Tuning a nanobody against a strand-and-loop site on HisH

This site on the imidazole glycerol phosphate synthase subunit HisH from Scrofimicrobium posed a mixed chemical problem. Its strands and loops carried hydrophobic side chains among many acidic ones, so a binder had to cover greasy surface without leaving charges or backbone polar groups buried and unpaired. The binder was a 122-residue nanobody. All structures and binding outcomes here were computed, not measured.

Target sequence: MEEILQTSRTPTMKVAVFDYGAGNVHSACHAIERAGATAILTHDAGIVAHAEAVLVPGVGAFGYVMDRFKSRGGPELVRMCLTENKPVLGICVGMQIFFEESTEKGVHSGLGILSGIVEELPAHKLPHMGWSHVQSAPESRMFTGIGDERFYFVHSYGRLAQPAVLNLAREDTVLVAEAQYSQAFIAAVESGPLWATQFHPEKSGHAGLKLLKNWLAAAGKENE

Starting nanobody: QVQLVESGGGVVQAGGSLRLSCAASGSTSNIAAMAWYRQAPGNVRRLVAAIEVPSGTTNYEDSVRGRFTISRDNAENTVSLQMNSLKPEDTAIYYCNVLQILGSAYSYKNSWGQGTQVTVSS

Folding the sequences together gives this model.
């Protein structure tokens, strides 16, 4: 009997899904729970601030999503999370609002955490809708075990791959993933506690589930 | 680790000039770009000017084009920003930035200086 008798309870990570009124929050919650964490669905930024990790969903036009996000204290919440090294995952338009601006239906400011402009993809057929491969850094924690998989995209606007994506809020390494749809665009970003995807992990089958597990594993290490 | 030391900020009347300087030291290999950003109170940090290291290609925010000039000393890893015809809207903390490529085209490190205040009074 060589095993250590001392056991520690494996904590179930609490993930706040920020319900600011612009996103498919139920699909996000289900995906988080399938990945092995407890989803806390809330519109209260104070409750979100006590979660161990934060998911920022977003669907709809950039300007509308950004207005809803501001109305619930979203910008301050995300900046506080980055200051406290609290993991944040932005999905789809929830990623796009991290950039400096978008040209969707006029010029609208984003959070300016990541450098660059979200603009209409230069393709004949929009939206980009379907399953696409991504190209990522070999050291990516997000894409561990799924670098060769496809992910589900549905968007007409994106951040084109050039110029390089900078973290304007923190001095951190930036890892990007790129996908192709006529031109290369930013499919994902990994920079310290800030992760984001243009694709929908919650709709990307086994690969999306593994991505969320990779995020939760990374988030658990950050909170230790 | 790259250390960035900024200098040259201060208070100036509208229409005046300032020259900012930033020296990069430490682990300075694989620098791909050097830049100046600025942040006004209550706003996000925004690009002012950048210079690509291999090519020397420059890029400017529209509101400063023709008034500001970025230049780099190849021998010293020093980047400068000459700011002419200053306006009250140019008031901000100015940050030096260095971008390094880390092994792959998909991995970057950006380093920031502590910032230097520029105040333009009307």
């Amino acid at each position: 009997m060589e095993e250590i008798l001392q056991t520690s309870r494996t904590p179930t990570m609490k993930v706040a899904v920020f319900d600011y009124g612009a996103g498919n929050v139920h699909s996000a919650c289900h995906a988080i729970e399938r990945a092995g964490a407890t989803a806390i669905l809330t519109h209260d930024a104070g409750i979100v601030a006590h979660a161990e990790a934060v998911l920022v969903p977003g669907v709809g036009a950039f300007g509308y999503v950004m207005d809803r996000f501001k109305s619930r204290g979203g910008p301050e919440l995300v900046r506080m999370c980055l200051t406290e090294n609290k993991p944040v995952l932005g999905i789809c338009v929830g990623m796009q609002i991290f950039f400096e601006e978008s040209t969707e239906k006029g010029v609208h400011s984003g959070l300016g955490i990541l450098s660059g402009i979200v603009e209409e993809l230069p393709a004949h057929k929009l939206p980009h809708m379907g399953w696409s491969h991504v190209q990522s850094a070999p050291e990516s924690r997000m894409f561990t075990g799924i670098g060769d998989e496809r992910f589900y995209f549905v968007h007409s606007y994106g951040r084109l791959a050039q110029p390089a994506v900078l973290n304007l809020a923190r001095e951190d390494t930036v890892l990007v993933a790129e996908a192709q749809y006529s031109q290369a665009f930013i499919a994902a970003v990994e920079s310290g506690p800030l992760w984001a995807t243009q694709f929908h992990p919650e709709k990307s089958g086994h690969a999306g589930l593994k991505l969320l597990k990779n995020w939760l594993a990374a988030a658990g290490k950050e909170n230790e | 680790q790259v250390q960035l030391v900024e200098s040259g900020g201060g208070v100036v009347q509208a229409g005046g000039s300032l020259r900012l300087s930033c020296a990069a030291s430490g682990s300075t290999s694989n620098i791909a770009a050097m830049a100046w950003y600025r942040q006004a109170p209550g706003n996000v940090r925004r690009l002012v000017a950048a210079i690509e290291v291999p090519s020397g290609t420059t890029n400017y925010e529209d509101s400063v084009r023709g008034r500001f000039t970025i230049s780099r000393d190849n021998a010293e890893n020093t980047v400068s920003l000459q700011m002419n015809s200053l306006k009250p809207e140019d008031t901000a903390i100015y940050y030096c930035n260095v971008l390094q490529i880390l092994g792959s085209a998909y991995s970057y490190k950006n380093s920031w200086g502590q910032g230097t205040q520029v105040t333009v009074s009307s």

Numbering runs sequentially along each chain and follows no antibody scheme. In the starting model, CDR3 residues Y106 and Y108 made backbone-to-backbone hydrogen bonds with V176 and V174 of a target strand. Nanobody Y37, L99, N110 and W112 met the target loop around L166 and L168. Each trial edited the best nanobody so far, called the parent, and was compared with it.

1. If L102->H, S107->Y, Y108->I and N110->Y were made together, binding was predicted to be far poorer. In the parent, L102 lay against target T173, S107 hydrogen-bonded to target E139, Y108 rested on target A164, and N110 bonded to the backbone of target N167. The variant could not be placed reliably on the target. Changing so much of the contacting loop may have disrupted its fit, but no single edit could be blamed.

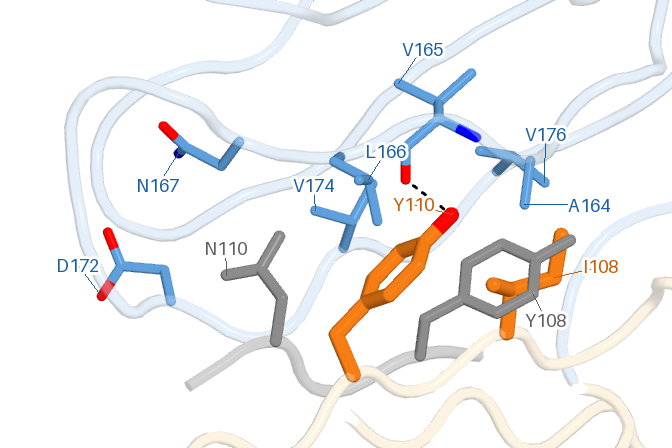
N110->Y and Y108->I near target A164, L166, N167 and V174, with old side chains gray, new ones orange and target residues blue. In every panel, a dashed line is a polar contact in that particular model; the text counts only contacts that most of the models share.

2. The variant with L99->V, S104->F, Y106->M and Y108->K showed much poorer predicted binding. Parent L99 had covered target L166, S104 had grazed the loop around target P138, and both tyrosines had lain along the target strand. Again no trustworthy pose emerged. Putting a charged lysine against the nonpolar target A164 was one plausible cost among several.

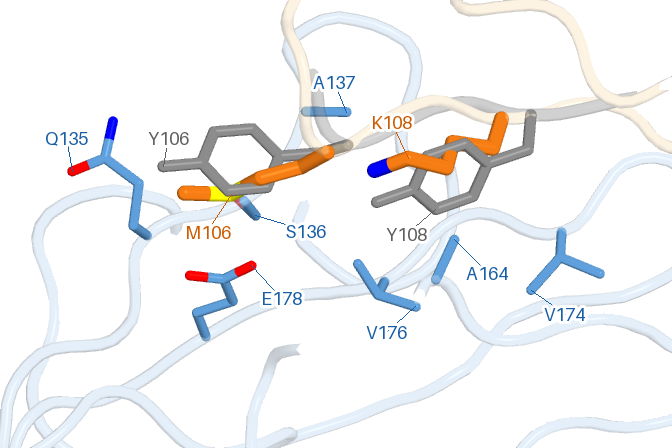
Y106->M and Y108->K with target Q135, A137, A164, V174 and V176.

3. Per the model, N97->V with Y106->L probably boosted affinity, and this design became the parent. L106 kept the tyrosine's packing against target Q135, S136, A137, V176 and E178, along with the backbone bond to V176. Earlier in CDR3, N97 had brushed target L166, whereas V97 made no consistent contact. Leucine may have fitted the patch more comfortably, or valine may have steadied the base of the loop, but the trial did not separate these effects.

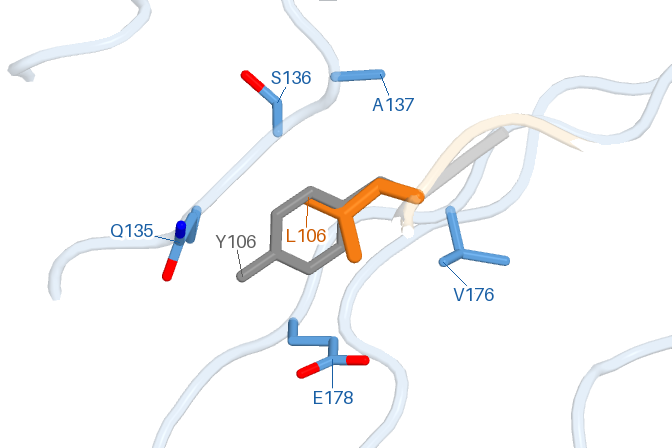
Y106->L with target Q135, S136, A137, V176 and E178.

4. Were V97->N, L102->R, A105->G and L106->Y to be made, recognition of the target was expected to deteriorate. N97, R102 and G105 had no lasting target contacts. Y106 kept its backbone bond to target V176 but stopped packing against it. Elsewhere, framework Y37 shifted from target L166 and L168 to N167, and nanobody D62 came close to the like-charged target E101. The loss was consistent with undoing trial 3, although the arginine and flexible glycine could also have contributed.

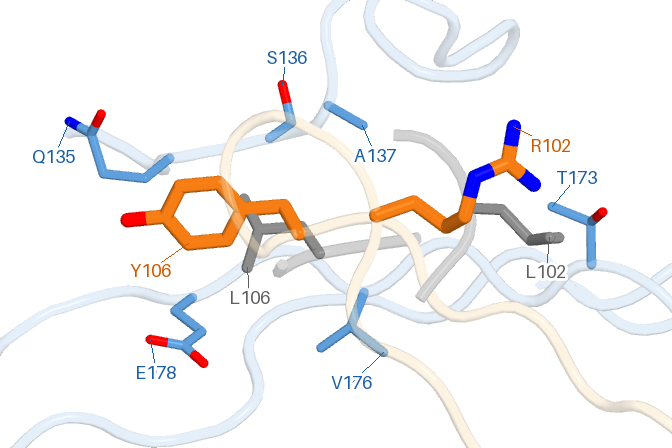
L106->Y and L102->R with target Q135, A137, T173, V176 and E178.

5. In terms of predicted binding, the set N59->L, L106->F, S107->Q and Y108->F was a step backward from the parent. Position 59 in CDR2 stayed off the target, and F106 retained leucine's contacts. Q107 traded the hydrogen bond to target E139 for packing against E139, T173 and L175. F108, lacking the hydroxyl, lost the bond to the backbone of target V165 and the packing on V165, V174 and V176. That made it a reasonable suspect, though not an isolated one.

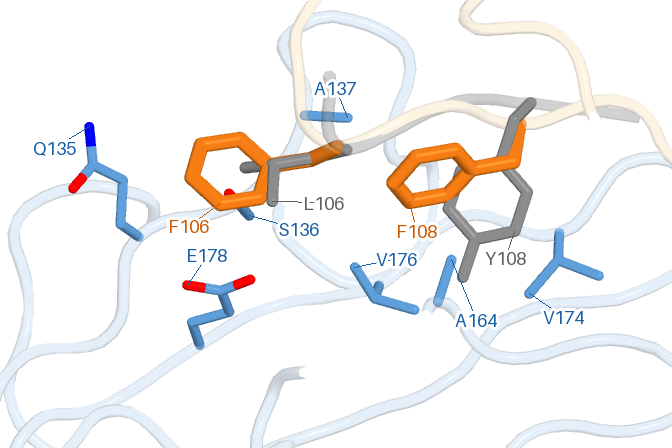
L106->F and Y108->F with target Q135, A137, A164, V174 and V176.

6. Introducing V97->F, L102->M, L106->Y and S107->T sharply lowered modelled binding. F97 reached target L166, while nanobody Y37 lost its contact with that residue. M102 remained peripheral, Y106 kept the existing contacts, and T107 added target L175 while preserving the bond to E139. The bulky phenylalanine may have crowded Y37, but the contacts hardly explained a drop this large.

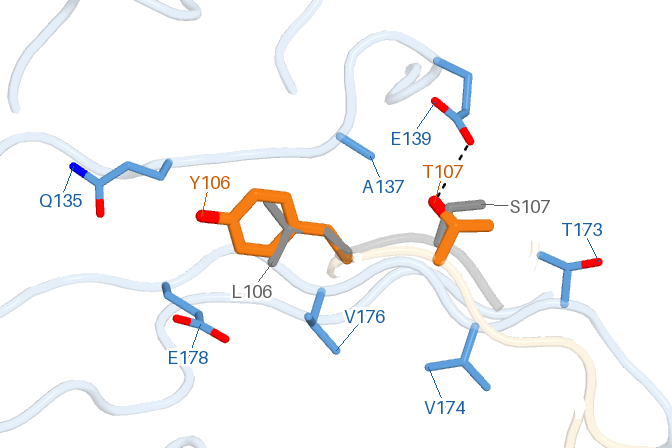
L106->Y and S107->T with target Q135, A137, E139, T173 and V176.

7. If L106->Q and S111->G were made, computed binding was likely to be poorer. Q106 gained a hydrogen bond to the backbone of target Q135, but its packing shrank to target A137 and V176. G111, at the end of CDR3, only skimmed target E171, as serine had. The new polar bond may not have repaid the lost packing, and glycine may have loosened the loop.

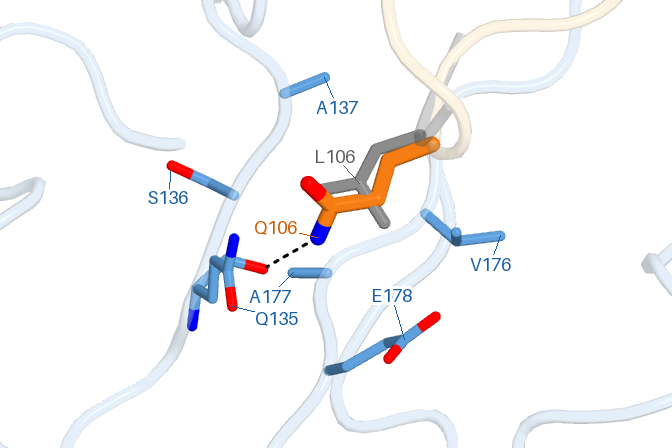
L106->Q with target Q135, S136, A137, V176 and E178.

8. The N110->T variant showed essentially unchanged predicted binding and was not kept. In this parent, N110 simply leaned on target L166. Threonine made only glancing contact with target L166, E171 and D172, which suggested that the asparagine's packing was worth little.

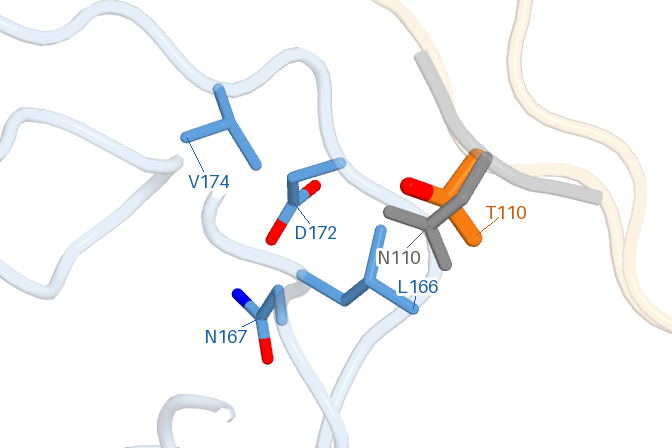
N110->T with target L166, N167, D172 and V174.

9. Per the model, N110->E probably did not alter affinity, so the parent stayed. The longer side chain kept target L166, added packing on N167 and hydrogen-bonded to that residue's backbone. Nanobody K109 also formed a salt bridge with target E171. These gains may have been offset by the cost of bringing a carboxylate near the acidic target E171 and D172.

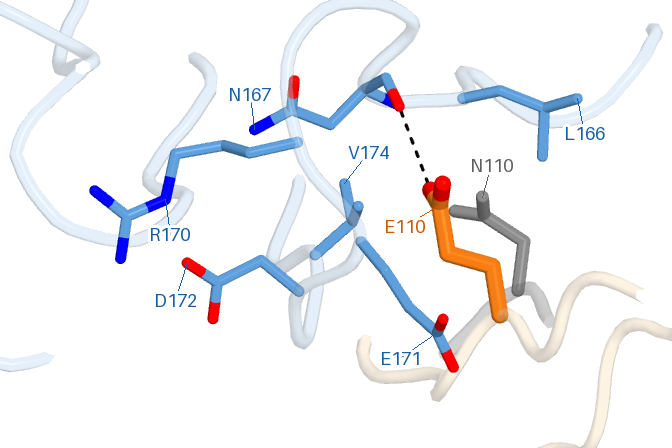
N110->E with target L166, N167, R170, E171 and D172.

10. Were N110->D to be made, recognition was predicted to deteriorate greatly. Aspartate sat against target L166 just as asparagine had, so the contacts gave no explanation. Since the two are nearly the same shape, charge was the likely cause. The short side chain may have held its carboxylate in an unfavorable spot, without the backbone bond that glutamate could reach.

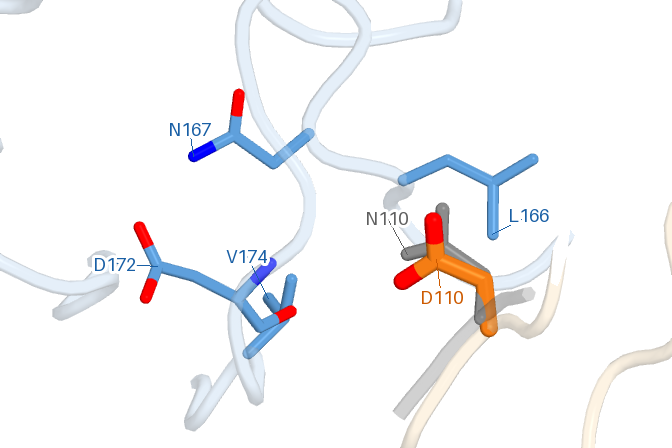
N110->D with target L166, N167, D172 and V174.

11. For modelled binding, the combination of S29->F, V97->N, L106->Y and Y108->F was a step back from the parent. F29 in CDR1 stayed clear of the target, N97 grazed target L166, and Y106 matched leucine's contacts. F108 held on to target A164 and V176 but again lost the bond to the V165 backbone and the packing on V165 and V174. Either that loss or the reversal of trial 3 could have accounted for the result.

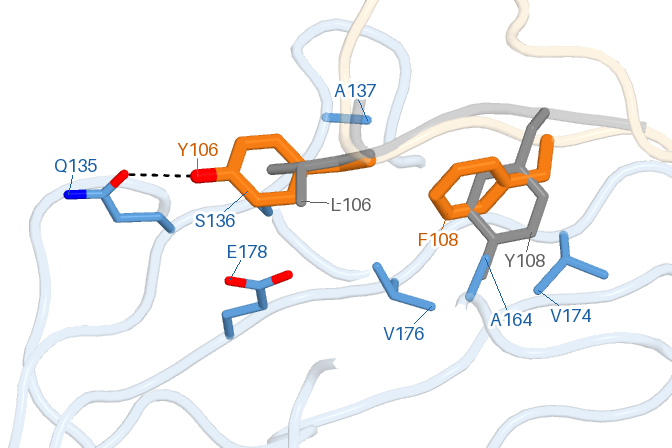
L106->Y and Y108->F with target Q135, A137, A164, V174 and V176.

12. Introducing S111->R left predicted binding about where it was, and the edit was not carried forward. Arginine turned a marginal contact with target E171 into a salt bridge, and nanobody L99 picked up target A164. Surface salt bridges often barely repay the cost of shedding water and ordering a long side chain, which may have been the case here.

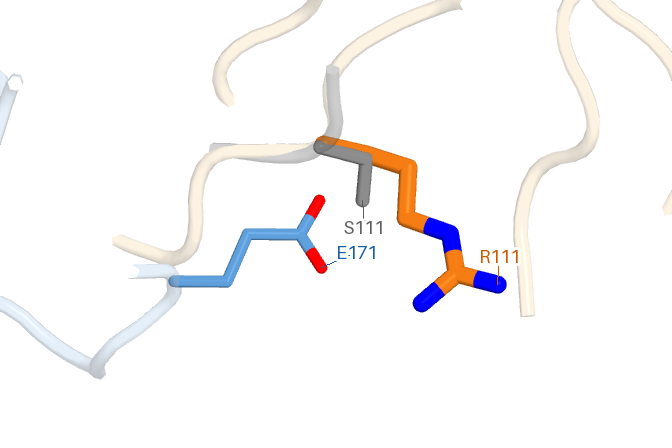
S111->R with target E171.

13. If N110->Q was made, binding was predicted to be better, and this variant became the parent. Q110 kept target L166, added packing on N167, and hydrogen-bonded to the backbones of target N167 and R170. Nanobody V97 also settled against target L166. As a lone edit, glutamine earned the credit. It apparently offered glutamate's reach without the charge, and its amide could donate hydrogen bonds as well as accept them.

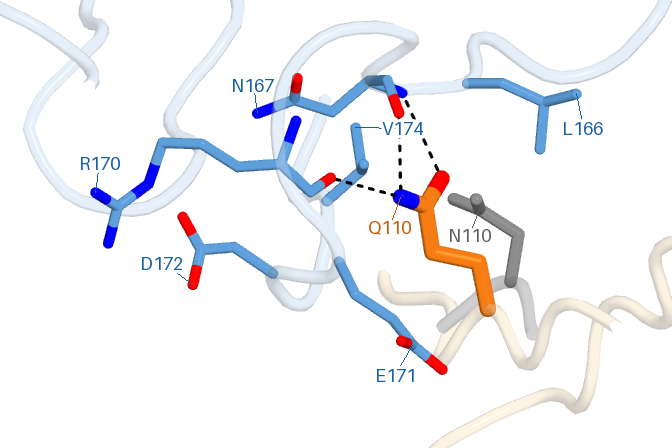
N110->Q with target L166, N167, R170, E171 and D172.

14. The variant with A33->V, P54->A, I101->E and S107->A showed better predicted binding, and all four edits were carried forward. Nanobody positions 33 in CDR1, 54 in CDR2 and 101 in CDR3 had no persistent target contact before or after. A107 gave up the hydrogen bond to target E139 and rested against target L175 instead. A small nonpolar group may have suited that strand, but the other edits could have helped indirectly by shaping the loops.

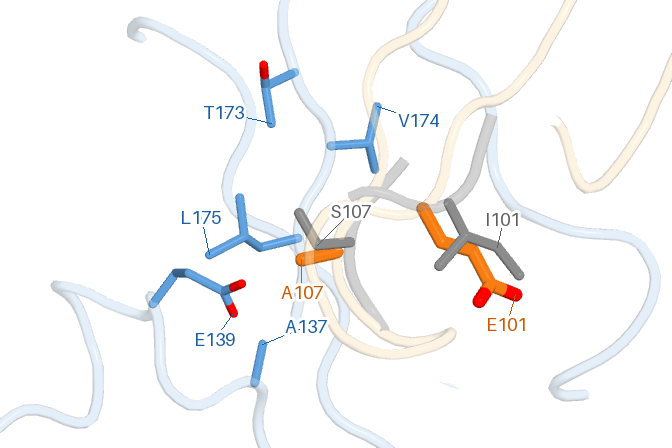
Nanobody edits S107->A and I101->E with target E139, T173 and L175.

15. Per the model, S104->I with K109->S probably lowered affinity. I104 made firmer contact with target P138, while S109 lost lysine's faint touch on target T173. Next door, nanobody Y108 lost its bond to the backbone of target V165 and its packing on V165 and V174. Edits at the fringe thus seemed to have unsettled a central residue, though which edit did so was unclear.

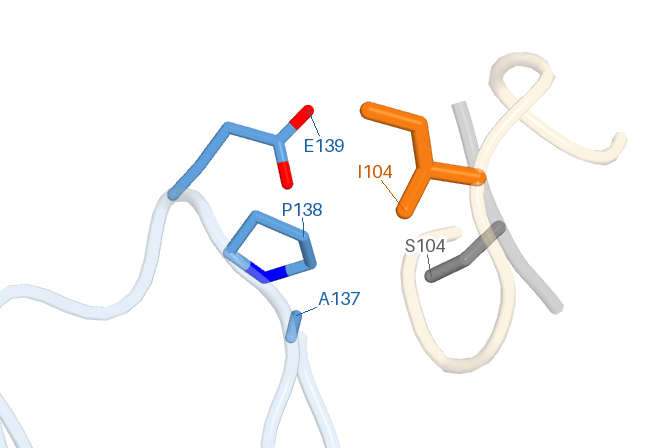
S104->I with target A137, P138 and E139.

16. Were Q110->Y and S111->R to be made, recognition was expected to deteriorate. Y110 kept glutamine's bonds to the backbones of target N167 and R170, added one to D172, and spread over target L166, E171 and V174. R111 scarcely reached target E171 this time. Meanwhile, nanobody Y37 lost target L168 and nanobody L99 lost target L166. Because S111->R had been neutral in an earlier parent, the large ring displacing its neighbors was the likelier cause, though it was not tested alone.

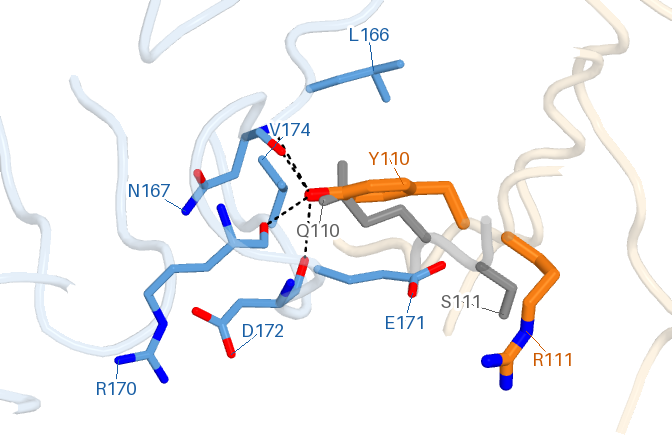
Q110->Y and S111->R with target L166, N167, R170, E171, D172 and V174.

The best design overall came from trial 14 and carried A33->V, P54->A, N97->V, I101->E, Y106->L, S107->A and N110->Q. It was predicted to bind far better than the starting nanobody, with a confidently modelled interface.

Final nanobody: QVQLVESGGGVVQAGGSLRLSCAASGSTSNIAVMAWYRQAPGNVRRLVAAIEVASGTTNYEDSVRGRFTISRDNAENTVSLQMNSLKPEDTAIYYCVVLQELGSALAYKQSWGQGTQVTVSS

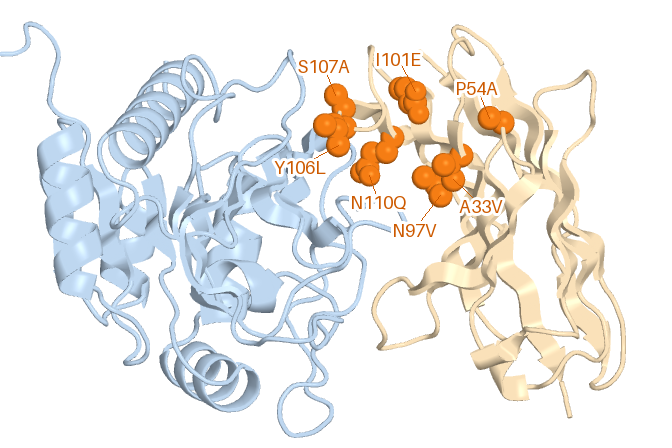
The whole final complex, with the target pale blue, the nanobody pale orange and side chains that differ from the start as orange spheres.

The predictions favored a CDR3 whose backbone paired with the target strand at V174 and V176. Along that stretch, the preferred designs had leucine at 106 to cover target Q135 to A137, V176 and E178, a small alanine at 107 against target L175, and tyrosine at 108 to reach the backbone of target V165. Those preferences came from combined edits and were less certain than the one at 110, where a long, neutral glutamine bonded to the backbones of target N167 and R170. Around this core, nanobody Y37, V97, L99 and W112 gave hydrophobic cover to the patch formed by target L166 and L168, and framework R46 formed a salt bridge with target E100.

The clearest thing to avoid was aspartate at nanobody position 110. The predictions also disfavored combinations that replaced Y108, swapped L106 for an aromatic residue or glutamine, or put large rings at 97 or 110. Extra hydrogen bonds and salt bridges did not reliably improve predicted binding, and the favored designs kept both the strand pairing and the packing on the target's leucines.